Researcher: The target is a DUF7344 domain-containing protein from Halobacteriales, possibly just one domain of it, and the binder is a nanobody.

Target sequence: MTHGVDEATVRDKRLEDAGIDSNRLGDALDDPHCQYLLQYLRDTTGSASISDCATYVVSQITDSPQEEVSDDVLRRVQTWFYHGQLPMLDEHGVVEFDPDSRTVRLADDSPV

Starting nanobody: QVKLEESGGGLVQAGGSLRLSCAASGRTFGISNMGWFRQTPGKERELVAAINRKYGFAHYADSVKGRFTISRDNAKSTVYLQMNSLKPEDTAVYYCAAFDPETYEEYWGPGTQVTVSS

Co-folded model of the target and the binder:
């Protein structure tokens, strides 16, 4: 979990050092969907499609094989990633979201 | 298990304003994302604005940025859309939508008509 310091505390300090409001963003980053999304992006070279992101995140949350995640669930999750979570993370410099190509990656100078 | 009901639609002159409300009832505790979509005949529903219930972050379609504001009142389980500087192209049925990330269920209201006359 942490390397001698609580991980949320370290992240909050990095956010404050980057000039980001740590109260609201830190709470949003603790959301499990966000945590799995960021984990996936950290492990991905380059950009990932929001379809792949949604598939990974749902499979982790539900502890299900990726091929068993229903198309309807994936569509709903992709919709709310596209319109909610990804724009929020992009506006705060956590990710770089391209809505035209429907791809996302960690920002080079991401505070998380 | 969640019901959404829109109000506040109607007829307005171009340049005018309207405020839409979406009241959520039932088991609303797990609803983290709410928003407004709109649809004109023959077209797919398009996002207008979305807000995260827990954290308050909002996102807007490019066509409405600077003119529309989404907000919420957590105590009333209500989401608002303030629409300023309305244009005829804003004419549509406006739908409230919500998403529960724990069940992956989505909910839609019946819609409210907004008509902007030129």
């Amino acid at each position: 979990m942490t390397h001698g310091v609580d991980e949320a505390t370290v992240r909050d300090k990095r956010l404050e050092d980057a000039g980001i409001d740590s109260n609201r963003l830190g709470d949003a980053l603790d959301d499990p969907h966000c945590q799995y999304l960021l984990q996936y992006l950290r492990d991905t070279t380059g950009s990932a499609s929001i379809s792949d992101c949604a598939t990974y995140v749902v499979s982790q949350i539900t502890d299900s094989p990726q091929e068993e995640v229903s198309d309807d669930v994936l569509r709903r999750v992709q919709t709310w990633f596209y319109h909610g979570q990804l724009p929020m993370l992009d506006e705060h410099g956590v990710v770089e979201f391209d809505p035209d190509s429907r791809t996302v990656r960690l920002a080079d100078d991401s505070p998380v | 298990q969640v019901k959404l009901e829109e109000s506040g639609g109607g007829l307005v002159q171009a340049g005018g304003s309207l405020r839409l409300s979406c009241a959520a009832s039932g088991r609303t505790f797990g609803i983290s994302n709410m928003g407004w979509f709109r649809q004109t005949p023959g077209k797919e529903r398009e996002l207008v604005a979305a807000i995260n219930r827990k954290y308050g972050f909002a996102h807007y379609a490019d066509s409405v940025k600077g003119r529309f504001t989404i907000s919420r009142d957590n105590a009333k389980s209500t989401v608002y859309l303030q629409m300023n500087s309305l244009k005829p192209e804003d004419t549509a049925v406006y739908y409230c939508a919500a998403f529960d990330p724990e069940t992956y269920e989505e909910y839609w209201g019946p819609g409210t008509q907004v008509t902007v006359s030129s």

What is the site like?

Modeller: It is mostly helical, mixing nonpolar target residues such as Val77, Trp80 and Met88 with charged ones such as Arg24, Asp27 and Arg76. Numbering is sequential along each chain, with no antibody scheme. All structures and effects on binding here are computed, so they are plausible guesses rather than measurements.

Researcher: In the binder, Ala50 of CDR2 grazes target Trp80 and His83, while Phe99 of CDR3 rests against target Arg76, Val77 and Trp80. Does A50N+F99S weaken predicted binding?

Modeller: Yes, greatly. The mutant has no reliable placement on the target. Losing the aromatic ring is a plausible cause, but this pair cannot separate the two substitutions. The starting design remains the incumbent, our best so far.

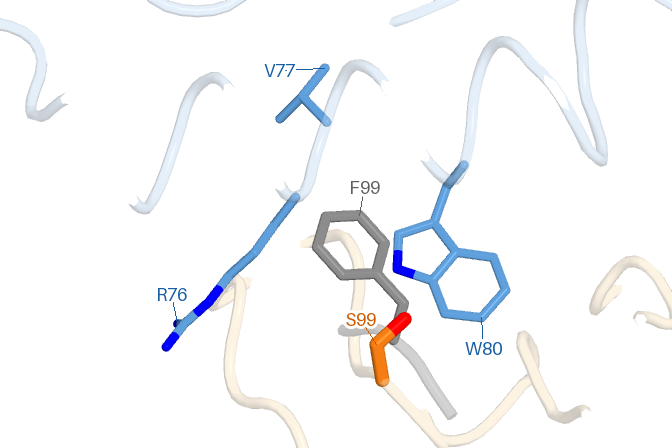
F99S is shown with target Arg76, Val77 and Trp80, with the old side chain gray, the new one orange and target residues blue. Dashes in these pictures mark polar contacts in a single prediction; the text goes by what most predictions agree on, which may be fewer bonds.

Researcher: Binder Gly35, in CDR1, only brushes target Trp80. Does G35R reduce the modelled hold on the target?

Modeller: Yes, sharply, and no convincing complex emerges. Glycine has no side chain, so it probably leaves room near Trp80 that a long, charged arginine would crowd.

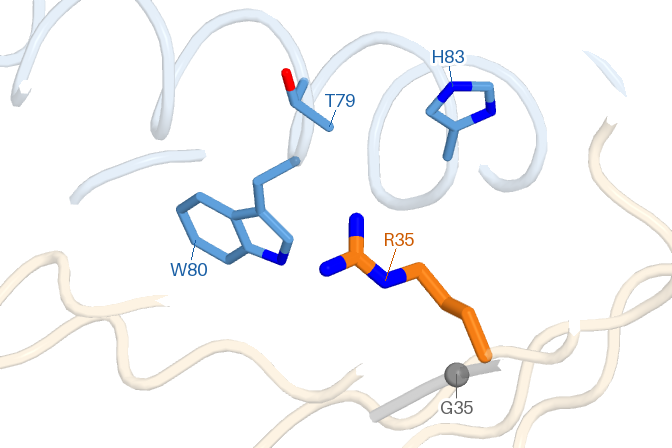
G35R is shown with target Thr79, Trp80 and His83.

Researcher: Binder Asn33, in CDR1, lies against target Trp80. Binder Tyr55, in CDR2, contacts target Asp27 and Ala28, hydrogen-bonds to the Asp27 backbone, and bonds through its own backbone to target Arg24. Tell me what N33P+Y55N does to predicted affinity.

Modeller: It lowers it. Pro33 still meets Trp80, while Asn55 rests on Arg24 and hydrogen-bonds to its backbone. Binder Tyr104 loses contact with target Val58. Either substitution could be responsible, and the incumbent stays.

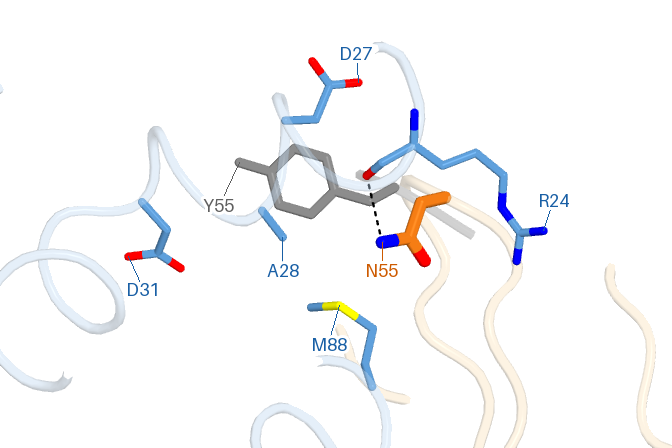
Y55N is shown with target Arg24, Asp27, Ala28, Asp31 and Met88.

Researcher: Binder Glu106, in CDR3, forms a salt bridge with target Arg75 and leans on target Arg76. Claim: the E106S mutant and the incumbent are predicted to bind about equally. True or false?

Modeller: True. Serine keeps the Arg76 contact but gives up the salt bridge, which apparently adds little, perhaps because water competes for both charges. Ties leave the incumbent in place.

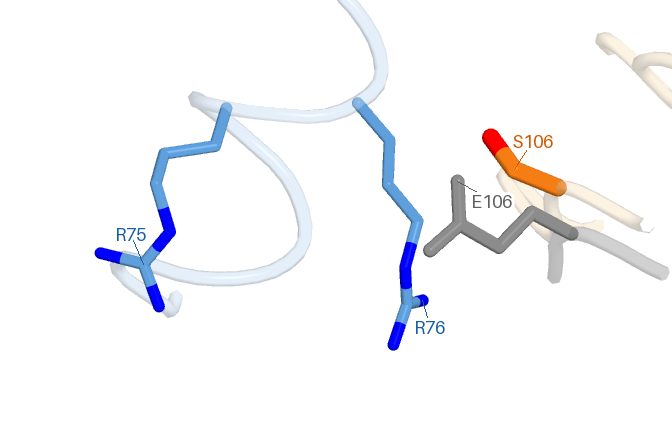
E106S is shown with target Arg75 and Arg76.

Researcher: Binder Ala97, at the start of CDR3, just reaches target Trp80. Does A97M weaken computed binding?

Modeller: No, it looks unaffected. Methionine finds no lasting target contact, and binder Tyr55 loses its hydrogen bond to the target's Asp27 backbone. The extra bulk seems tolerated but unproductive, and alanine stays.

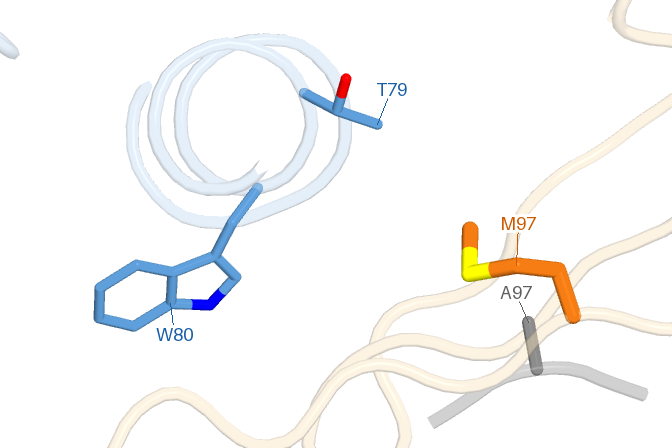
A97M is shown with target Thr79 and Trp80.

Researcher: Binder Tyr104, in CDR3, sits against target Val58, Val73 and Val77. It hydrogen-bonds to target His33 and, through its backbone, to target Arg76. Does Y104P loosen the predicted hold?

Modeller: Yes, severely, leaving no dependable binding arrangement. Proline covers less nonpolar surface, restricts the backbone and lacks an amide hydrogen to donate. Any of these could upset this loop's fit.

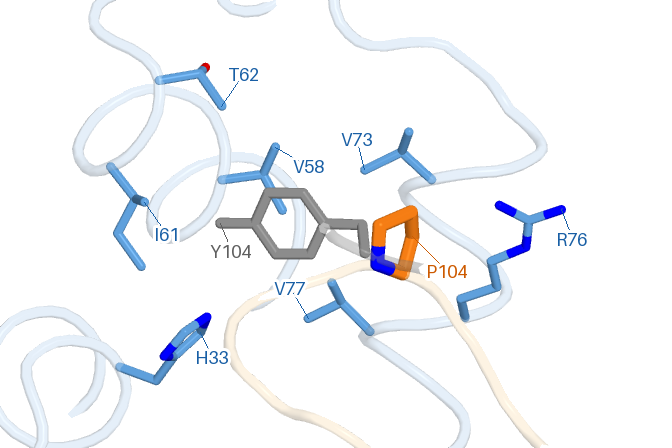
Y104P is shown with target residues including His33, Val58, Val73, Arg76 and Val77.

Researcher: Return to binder Tyr55, beside target Arg24, Asp27 and Ala28. Tell me what Y55R does to expected affinity.

Modeller: It lowers it greatly, and the mutant cannot be placed with confidence. Although Asp27 offers an opposite charge, a long, positive side chain may be crowded or repelled by Arg24.

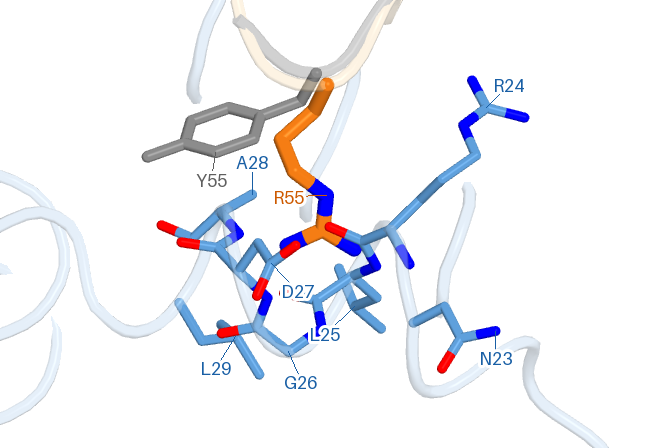
Y55R is laid onto the earlier design's pose, with target residues including Arg24, Asp27 and Ala28.

Researcher: Now Y55N alone replaces that same tyrosine beside target Arg24, Asp27 and Ala28. Claim: mutant and incumbent bind about equally in the predictions. True or false?

Modeller: False; the mutant is predicted to bind better and becomes the incumbent. Asn55 rests against Arg24, and binder Phe57 gains contacts with target Pro87 and Glu91. The smaller residue may let its neighbour settle more snugly. This also points to N33P as the liability in the earlier pair.

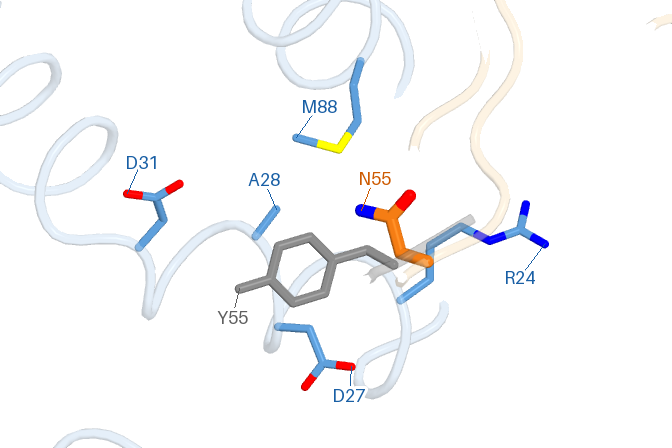
Y55N is shown with target Arg24, Asp27, Ala28, Asp31 and Met88.

Researcher: Binder Phe99 lies against target Arg76, Val77 and Trp80. Does F99W weaken the new incumbent's predicted binding?

Modeller: Yes, it does. Tryptophan keeps Val77 and Trp80 but loses Arg76, and binder Tyr104 parts from target Val58. The larger ring probably fits less well and shifts the loop, so phenylalanine stays.

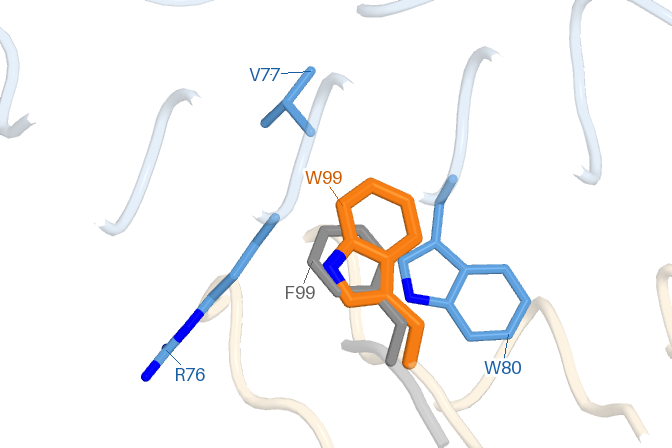
F99W is shown with target Arg76, Val77 and Trp80.

Researcher: Binder Ala50 now just skims target His83, and binder Asn55 contacts target Arg24. Does A50H+N55M reduce the modelled hold?

Modeller: Yes, by a lot. His50 reaches target Gly84, while Met55 hardly meets Arg24. Crowding by histidine or a poorer fit for methionine could explain it, but neither is isolated.

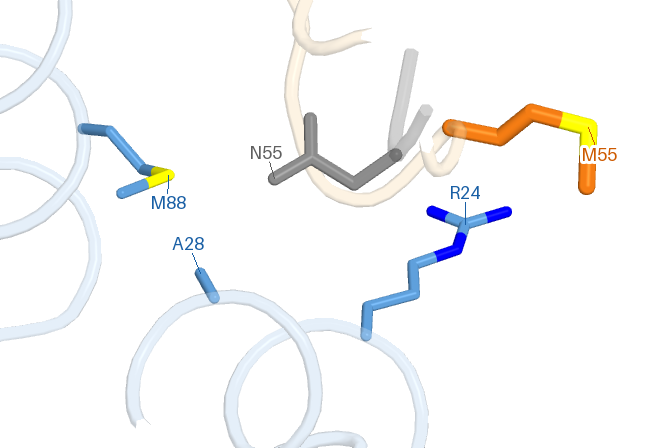
N55M is shown with target Arg24, Ala28 and Met88.

Researcher: Staying with binder Asn55 against target Arg24, tell me what N55G does to predicted affinity.

Modeller: It lowers it steeply. Gly55 has no persistent target contact, although binder Ala97 gains one with target Trp80. Removing the side chain probably costs support at Arg24 and makes CDR2 more flexible. Asparagine stays.

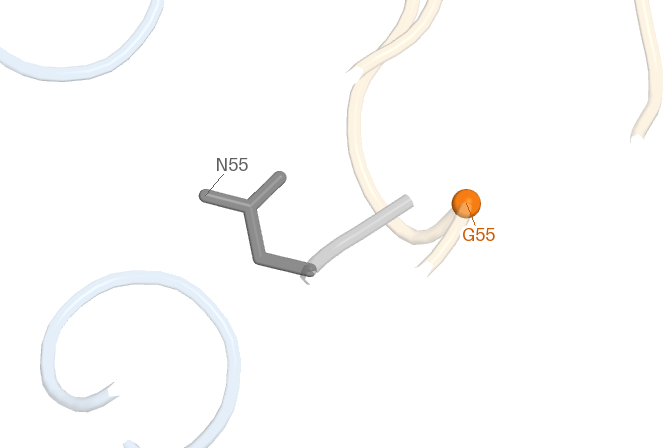
N55G is shown with the old binder laid onto the new pose and no target residue close enough to draw.

Researcher: F99S alone replaces the binder ring that meets target Arg76, Val77 and Trp80. Claim: this mutant and the incumbent have about equal computed affinity. True or false?

Modeller: False; the mutant is predicted to bind far worse, with no trustworthy placement. A small, polar serine presumably cannot cover that surface. F99S is thus damaging by itself, while the effect of A50N remains unknown.

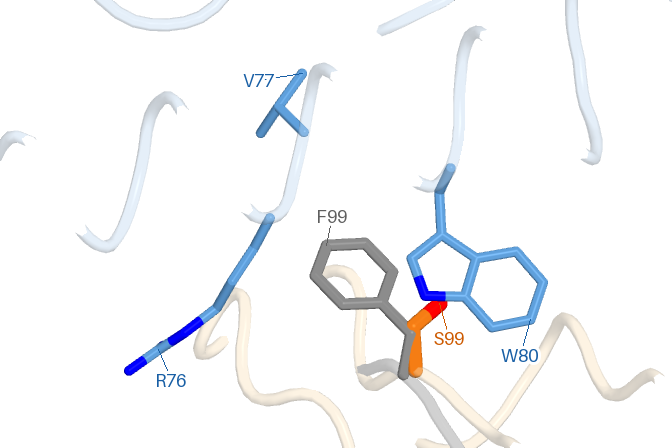
F99S is shown with target Arg76, Val77 and Trp80.

Researcher: Binder Ser32, in CDR1, makes only glancing contact with target Trp80. Does S32K weaken predicted binding?

Modeller: No, it looks unaffected. Lys32 forms a salt bridge with target Asp31, and binder Lys54 gains one with target Asp27, while binder Phe37 loses target His83. The gains may be offset by that loss or by the cost of stripping water from charges. Serine stays.

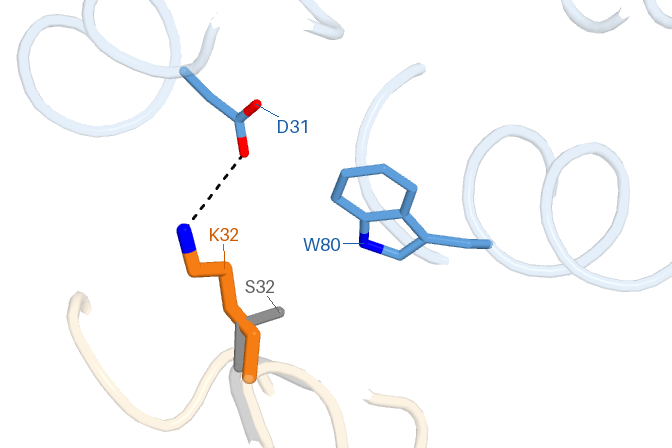
S32K is shown with target Asp31 and Trp80.

Researcher: At the same binder serine, on the fringe of target Trp80, does S32A reduce the expected hold?

Modeller: No, it is about the same. Alanine makes no stable target contact, which suggests the serine hydroxyl contributes little. The incumbent is unchanged.

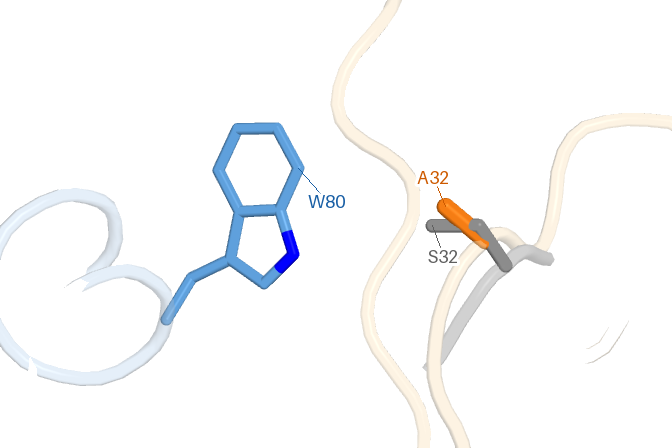
S32A is shown with target Trp80.

Researcher: Binder Phe99 contacts target Arg76, Val77 and Trp80. Binder Tyr104 lies against target His33, Val58, Val73 and Val77, with its hydrogen bonds to His33 and Arg76. Tell me what F99L+Y104A does to modelled affinity.

Modeller: It lowers it drastically, and no credible complex appears. Shrinking both aromatic residues probably removes too much nonpolar contact, though their shares cannot be separated.

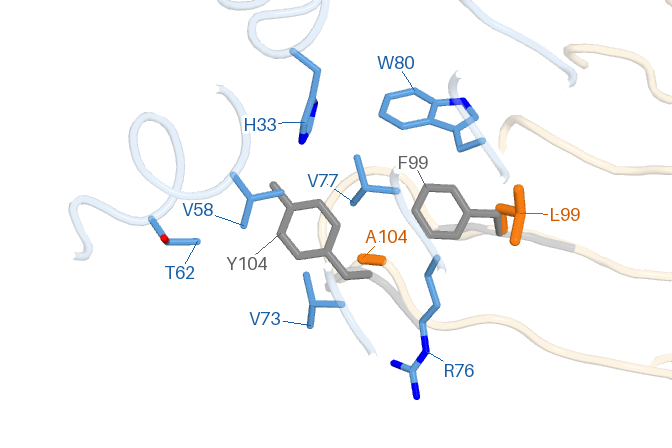
F99L+Y104A is laid onto the earlier design's pose, with target residues including His33, Val58, Arg76, Val77 and Trp80.

Researcher: Y104R replaces that binder tyrosine among the target's valines, His33 and Arg76. Claim: mutant and incumbent are expected to bind about equally. True or false?

Modeller: False; predicted binding is far worse, and the mutant's position is uncertain. Burying a positive charge among valines, close to target Arg76, is likely to be costly.

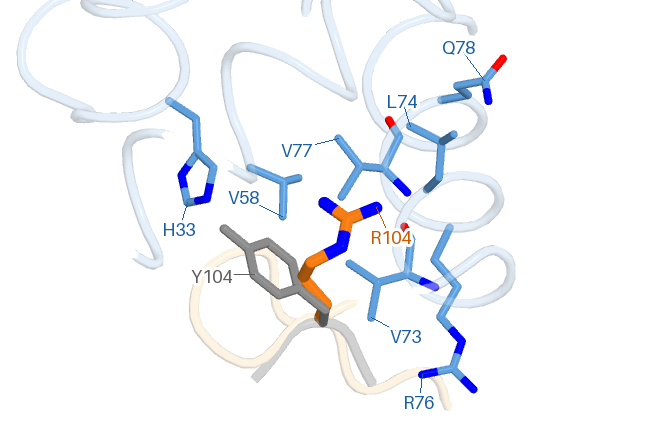
Y104R is laid onto the earlier design's pose, with target residues including His33, Val58, Val73, Arg76 and Val77.

Researcher: Binder Gly30, in CDR1, has no regular target contact, while binder Tyr104 meets the target's valines, His33 and Arg76. Does G30S+Y104L weaken predicted binding?

Modeller: No, it strengthens it, and both substitutions join Y55N in the incumbent. Leu104 gives up target His33 and Val73, nestles against target Val58, Ile61 and Val77, and keeps the backbone bond to Arg76. Binder Phe37 trades target His83 for Thr79 and Trp80. Binder Arg53 gains a salt bridge with target Asp31, while binder Glu106 loses its bridge with target Arg75.

Leucine plausibly suits this aliphatic patch. Ser30 makes no steady contact, but it could influence loop shape, so neither substitution gets sole credit.

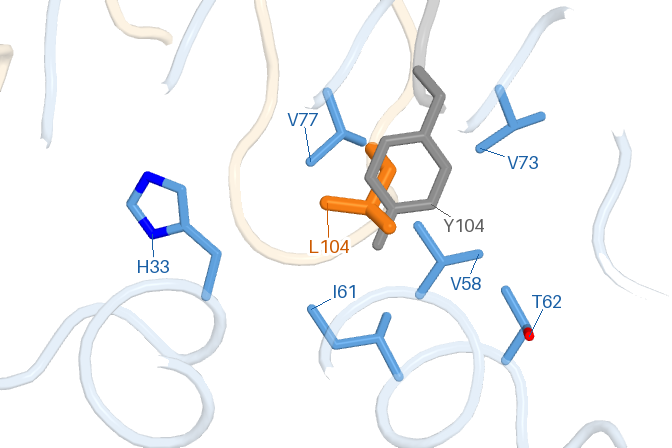
Y104L is shown with target His33, Val58, Ile61, Thr62, Val73 and Val77.

Researcher: Binder Pro101, in CDR3, rests against target Asp31 and His33. Does P101S reduce the computed hold?

Modeller: No, the predicted hold becomes firmer, and P101S is carried forward. Serine keeps both contacts, binder Phe99 gains target His33, and binder Asn52 gains target Met88. Binder Asn55 now hydrogen-bonds to the backbone of target Arg24 instead of bonding through its own. Binder Arg53 loses its salt bridge with target Asp31, and binder Lys54 its bond to the target's Asp27 backbone. Releasing proline's constraint may let the loops settle better.

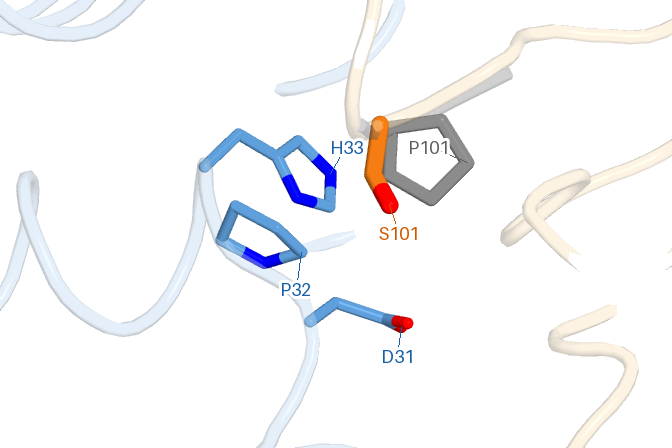
P101S is shown with target Asp31, Pro32 and His33.

Researcher: Binder Arg53, in CDR2, now has no lasting partner on the target. Tell me what R53M does to predicted affinity.

Modeller: It leaves it about unchanged, and methionine finds no partner either. Contacts shift elsewhere: for example, binder Phe37 trades target Thr79 for His83, binder Ser101 gains a backbone hydrogen bond to target His33, and binder Asn52 loses target Met88. The shifts seem to balance, and the incumbent stays.

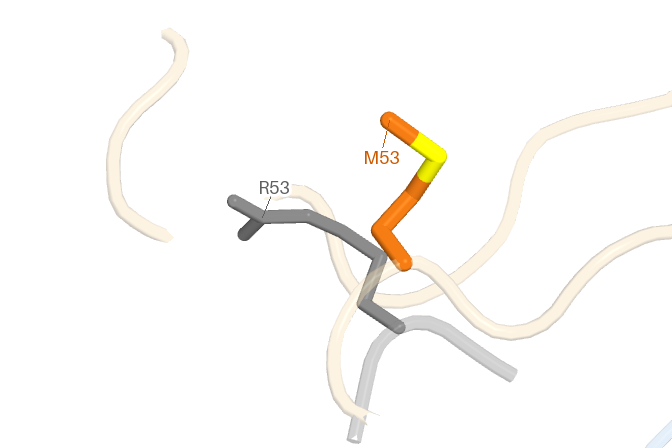
R53M is shown with no target residue close enough to draw.

Researcher: Which design is best overall?

Modeller: The one carrying G30S+Y55N+P101S+Y104L. It is predicted to bind far better than the starting nanobody, and its interface is modelled with confidence.

Final sequence: QVKLEESGGGLVQAGGSLRLSCAASGRTFSISNMGWFRQTPGKERELVAAINRKNGFAHYADSVKGRFTISRDNAKSTVYLQMNSLKPEDTAVYYCAAFDSETLEEYWGPGTQVTVSS

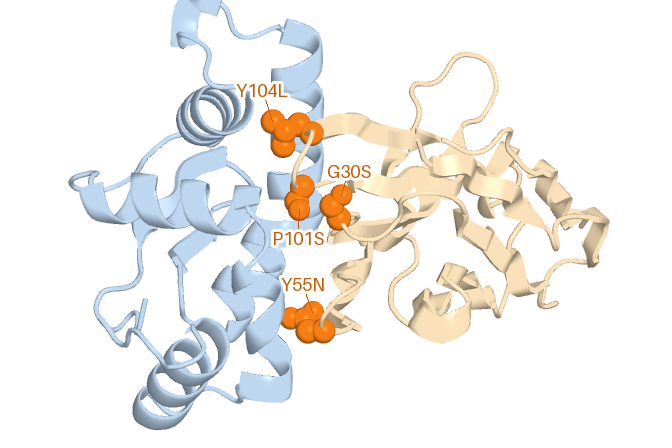
The whole final complex is shown with the target pale blue, the binder pale orange and side chains that differ from the start as orange spheres.

Researcher: What does this target want from a binder?

Modeller: The predictions favor well-fitted nonpolar side chains in CDR3. At binder position 99, phenylalanine spans target His33, Arg76, Val77 and Trp80, and does better than bulky tryptophan or small, polar serine. At 104, they favor leucine, seen only alongside Ser30, against target Val58, Ile61, Val73 and Val77, with a backbone hydrogen bond to Arg76. Compact polar residues suit the neighbouring surfaces: asparagine at 55 beside target Arg24, and serine at 101 beside target Asp31 and His33.

Binder Phe57 covers target Pro87, Met88, Glu91 and His92, binder Leu47 and His59 meet target His83, and binder Phe37 meets target Thr79 and Trp80. No substitution tests their importance.

The predictions argue against arginine at binder positions 35, 55 or 104, proline at 33 or 104, and glycine at 55. Larger residues at 50 remain in doubt, since they appear only in unfavorable pairs. Positions 32, 53, 97 and 106 tolerate the substitutions tried, even when salt bridges come or go, so the predictions favor attending to shape and nonpolar fit before adding charge pairs.